Biochemist: The target is the bacterial recombination protein RecR: MMLPDPIQNAIEALSDLPGIGKRSAERLVFTLLKNETGLSKKIGENLLDLKEQIHRCCVCGNYCESTQTQCPICQNHHRESHIICVVESPLDVIAIEKTHEYRGQYHVLHGVLSPMNRVHIEDLNIKSLFERLNDDITEIILATSGTTESEATALYLHEQLSQKFAGNVSRLSRGIPSGGDLDFLDTGTLTRALLDRRSV

The starting nanobody, numbered sequentially, is: QVQLVESGGGLVQAGGSLRLSCAASRSTTTFIAMGWYRQAPGKQRELVADINIAGYTNYADSVKGRFTIARDNAKNTAYLQMNSLKPEDTAVYYCNALKGPNPGNPLWGQGTQVTVSS

Structural biologist: All structures and binding effects here are computed predictions, untested by experiment.

Biochemist: What does Y56F do in the binder's CDR2?

Structural biologist: The tyrosine rests against target R56. The predicted effect is positive, making this mutant the incumbent. Phenylalanine keeps the contact, suggesting that the ring suffices without its hydroxyl.

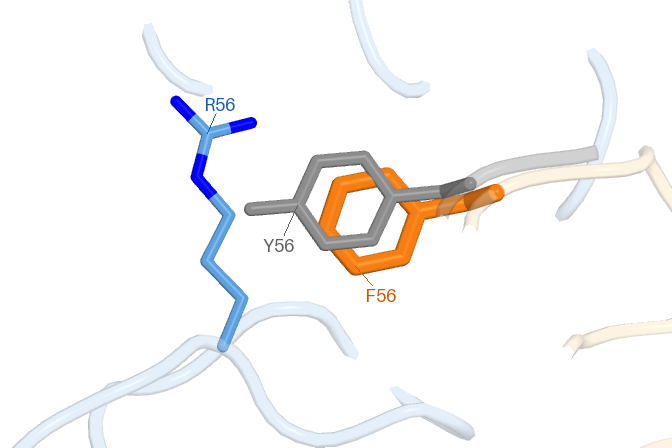
Y56F beside target R56, with the old side chain gray, the new one orange and target residues blue. Each close-up shows one of several predicted models, with close polar atoms joined by dashes; a bond that most other predictions lack is treated as absent in the text.

Biochemist: What about A33L, D50R and N102V together?

Structural biologist: Binder A33 and D50 touch target C58, D50 hydrogen-bonds to target T69, and N102 meets target S81. The predicted loss is large, with no reliable placement of the binder. Crowding around C58 is plausible, but no single mutation can be blamed.

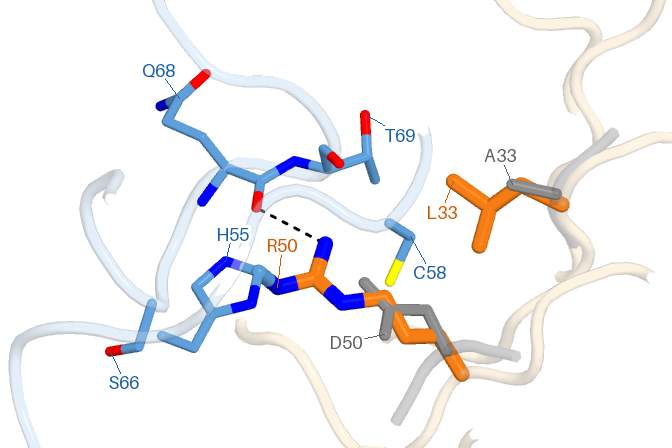
D50R and A33L near target C58 and T69.

Biochemist: And A54Y, F56Y and N105D?

Structural biologist: Binder A54 sits against target K127 and S128, F56 lies on target R56, and N105 grazes target H77. The modelled interface deteriorates sharply, leaving new contacts uncertain. Tyrosine may be too bulky at 54, though this combination cannot establish that.

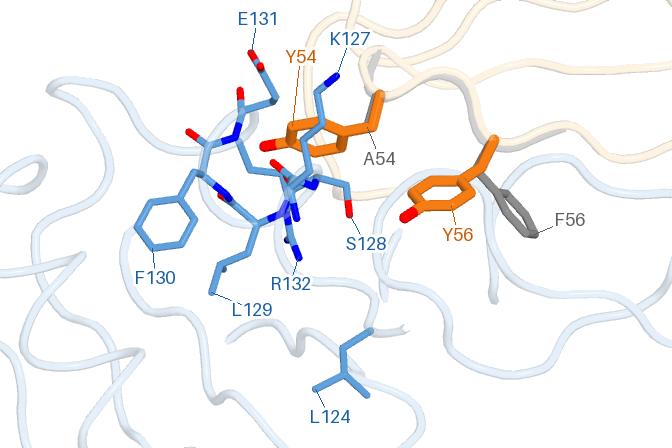
A54Y and F56Y overlaid on the earlier pose, near target K127 and S128.

Biochemist: How does N52Y fare in CDR2?

Structural biologist: The asparagine touches target C58 and hydrogen-bonds to its backbone. This mutant is far inferior by the score and has no dependable pose. A large ring probably cannot reproduce that short polar contact.

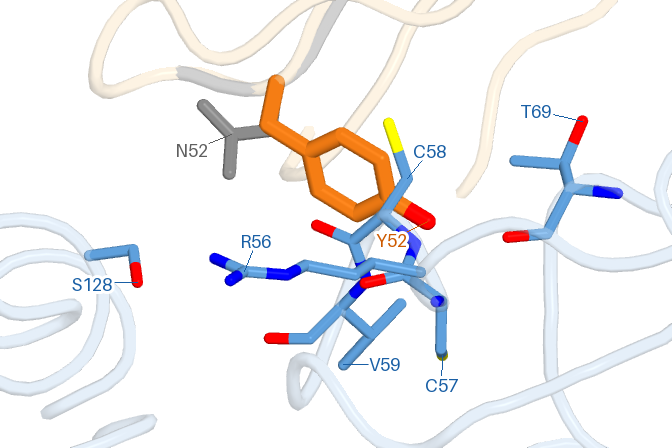
N52Y overlaid on the earlier pose, near target C58 and V59.

Biochemist: What about N58S, also in CDR2?

Structural biologist: Binder N58 lies against target H55 and hydrogen-bonds to the backbone of target R56. The predicted effect is strongly negative, and the binding geometry becomes uncertain. Serine is polar too, but may be too short to reach that strand.

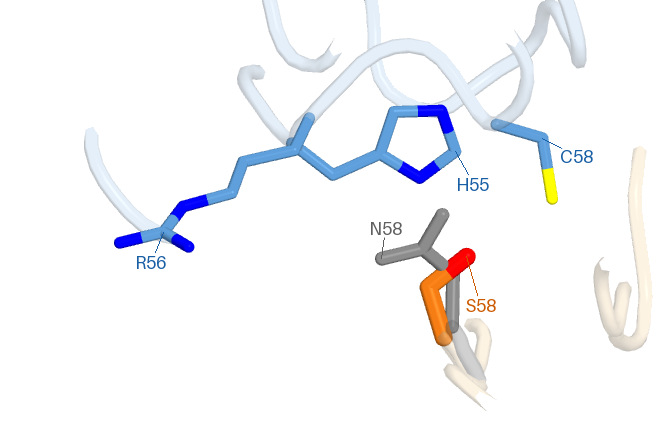
N58S overlaid on the earlier pose, near target H55 and R56.

Biochemist: And the binder mutation F56R?

Structural biologist: The ring contacts the target's own R56. Replacing it brings a large predicted loss, without a trustworthy pose. Phenylalanine and tyrosine both offer arginine an aromatic face, whereas a second arginine probably repels it.

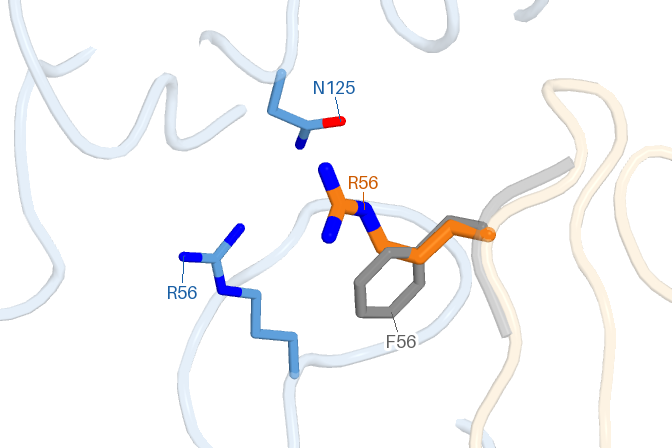
F56R near target R56 and N125.

Biochemist: What happens with L98V, G100R and G104A in CDR3?

Structural biologist: Binder L98 touches target Q70, G100 brushes target N134, and the G104 backbone hydrogen-bonds to Q70. The modelled interface improves, and all three mutations join the incumbent.

V98 still touches Q70. R100 hydrogen-bonds to the backbone of target E131 and L133 while lying against R132 and N134. A104 makes a backbone-to-backbone hydrogen bond with target C74 and touches Q75 and H77. Binder P103 now bonds to Q70 through its backbone, while P101 leaves N134. Arginine's long reach and hydrogen-bond donors suit exposed carbonyls and may help, but its contribution is not isolated.

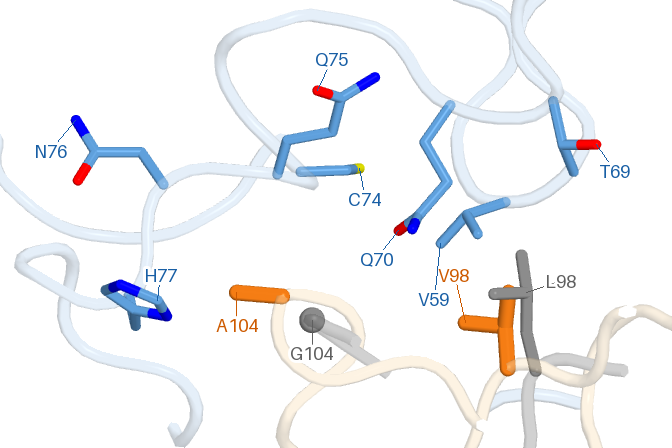
G104A and L98V near target Q70, C74, Q75 and H77.

Biochemist: How about F56Y, Y59F and P101R?

Structural biologist: Binder F56 contacts target R56, the Y59 backbone hydrogen-bonds to target H55, and P101 touches target D136. By the score, the mutant is far inferior. Y56 keeps its contact and R101 forms a salt bridge with D136, but F59 has no stable partner. Binder D50 also loses target T69, and P103 loses target V59. These scattered losses may outweigh the new charge pair.

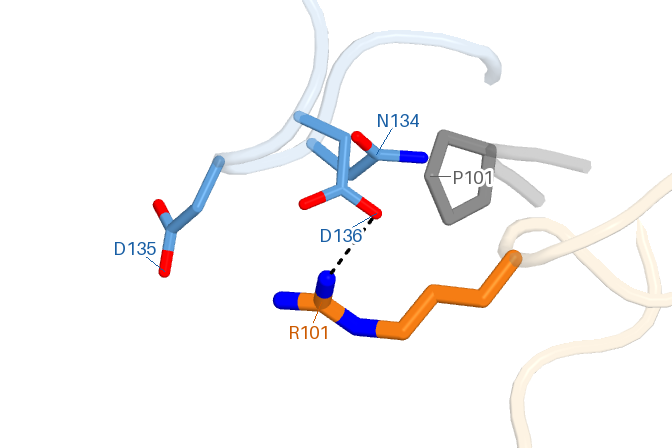
P101R near target D136, with the old binder overlaid on the new pose.

Biochemist: What does the reversion A104G do alone?

Structural biologist: The alanine touches target Q75 and H77 and bonds to the C74 backbone. The prediction is essentially unchanged, so the incumbent keeps alanine. Glycine retains the backbone bond without the packing, suggesting that the methyl group adds little.

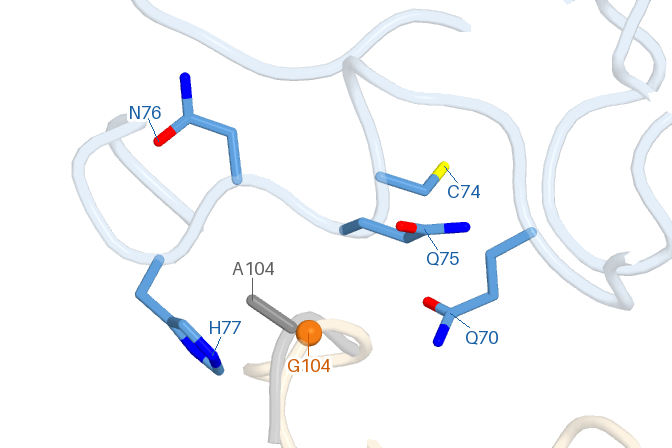
A104G near target C74, Q75 and H77.

Biochemist: And D50L in CDR2?

Structural biologist: The aspartate touches target C58 and T69, hydrogen-bonding to the latter. Here the predicted effect is negative. Leucine preserves the packing but cannot make that bond. Binder A33 loses C58, and N58 trades its bond to the target R56 backbone for one to H55. Binder N96 picks up a bond to T69, apparently without compensating.

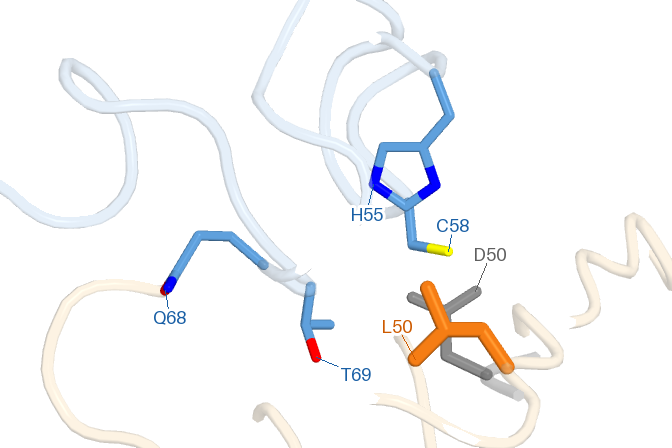
D50L near target C58 and T69.

Biochemist: What comes of V98L, R100H and P103A?

Structural biologist: Binder V98 meets target Q70, R100 spans target E131 to N134, and P103 touches target V59 and C74 while bonding to Q70. A large predicted loss follows, with no convincing pose. Histidine's shorter reach or the loss of proline's rigidity could contribute, but their effects cannot be separated.

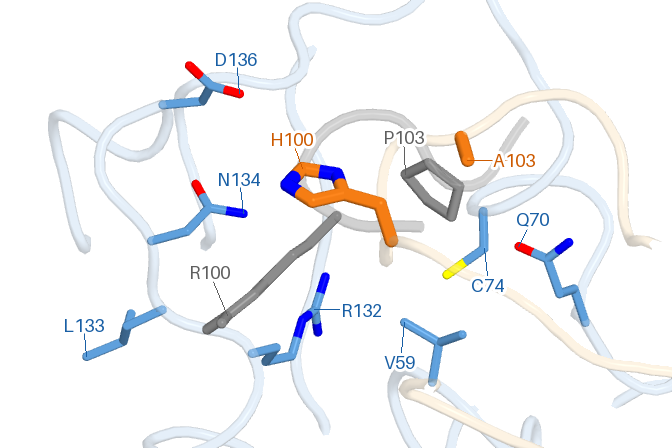
R100H and P103A near target V59, C74, R132 and L133.

Biochemist: What does N58Y do?

Structural biologist: This asparagine still contacts target H55 and the R56 backbone. The modelled interface deteriorates greatly, and no clear arrangement emerges. Since both smaller serine and larger tyrosine fare badly, the site probably needs asparagine's particular length and bonding geometry.

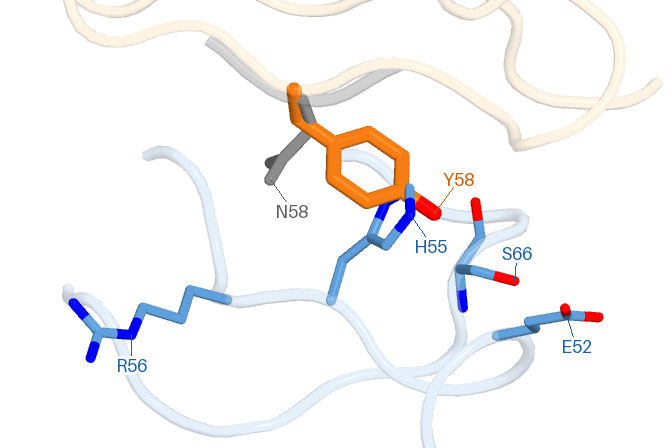
N58Y overlaid on the earlier pose, near target H55 and R56.

Biochemist: And A54E?

Structural biologist: The alanine nestles against K127 and S128 on a target helix. The predicted effect is strongly negative, leaving the binder's position unresolved. Glutamate could in principle pair with the lysine, but there may be too little room.

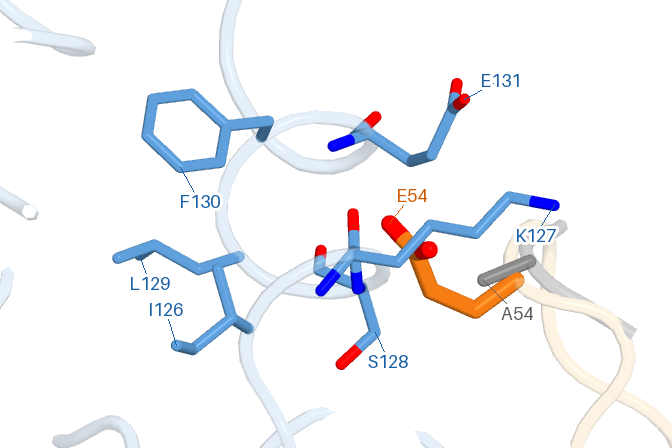
A54E overlaid on the earlier pose, near target K127, S128 and E131.

Biochemist: What about N105S in CDR3?

Structural biologist: In the incumbent, N105 has no persistent target contact. The mutation brings a predicted gain and is carried forward. Serine has no lasting contact either, although binder framework residue L47 gains a backbone-to-backbone hydrogen bond with target T67. The local contacts do not explain the gain.

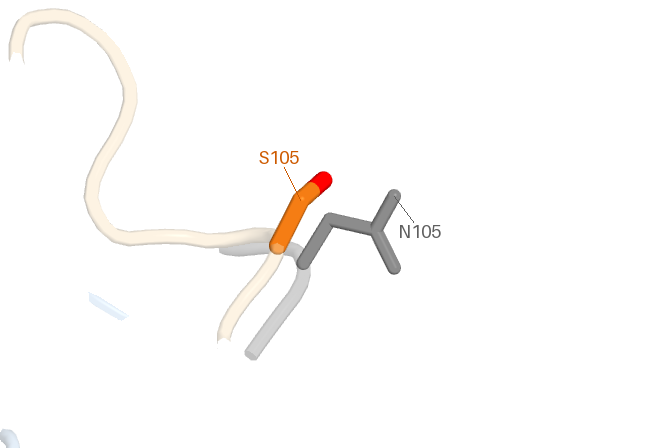
N105S, with no target residue close enough to draw.

Biochemist: And A54Y by itself?

Structural biologist: Alanine still contacts target K127 and S128. This mutant is far inferior by the score, with no credible pose. Together with the glutamate result, that suggests a size limit beside the helix.

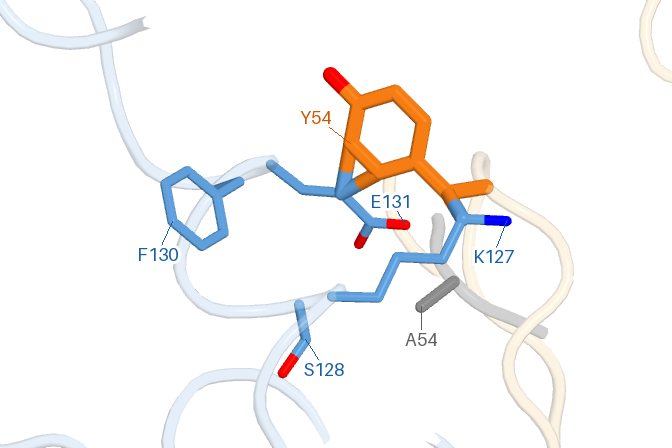
A54Y near target K127, S128 and E131.

Biochemist: Which design is best overall?

Structural biologist: The incumbent carrying Y56F, L98V, G100R, G104A and N105S is far superior to the start by the score, and its interface is confidently modelled. Its sequence is: QVQLVESGGGLVQAGGSLRLSCAASRSTTTFIAMGWYRQAPGKQRELVADINIAGFTNYADSVKGRFTIARDNAKNTAYLQMNSLKPEDTAVYYCNAVKRPNPASPLWGQGTQVTVSS

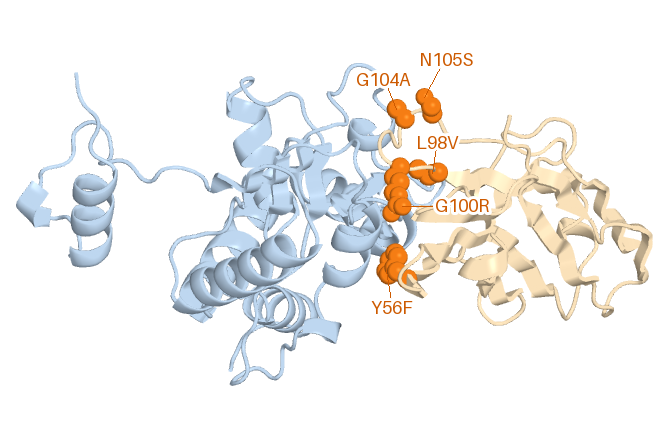
The final complex, with the target pale blue, the binder pale orange and side chains differing from the start as orange spheres.

Biochemist: What does this target want from a binder?

Structural biologist: In CDR2, the predictions favor short hydrogen-bonding side chains: D50 for target T69, and N52 and N58 for the target backbone at C58 and R56. They also favor a small A54 against the helix and an aromatic F56 against target R56.

In CDR3, they favor a combination of V98 against target V59 and Q70, a long R100 reaching the target backbone at E131 and L133, and P103 against target V59 and C74. Either alanine or glycine at 104 supplies the backbone bond to C74, and serine is preferred over asparagine at 105 for unclear reasons. Framework Y37 and L47 bond to target T69 and T67, though neither is varied here.

The predictions argue against bulk at binder positions 52 and 54, resizing N58, a positive charge at 56, and a purely hydrophobic side chain at 50.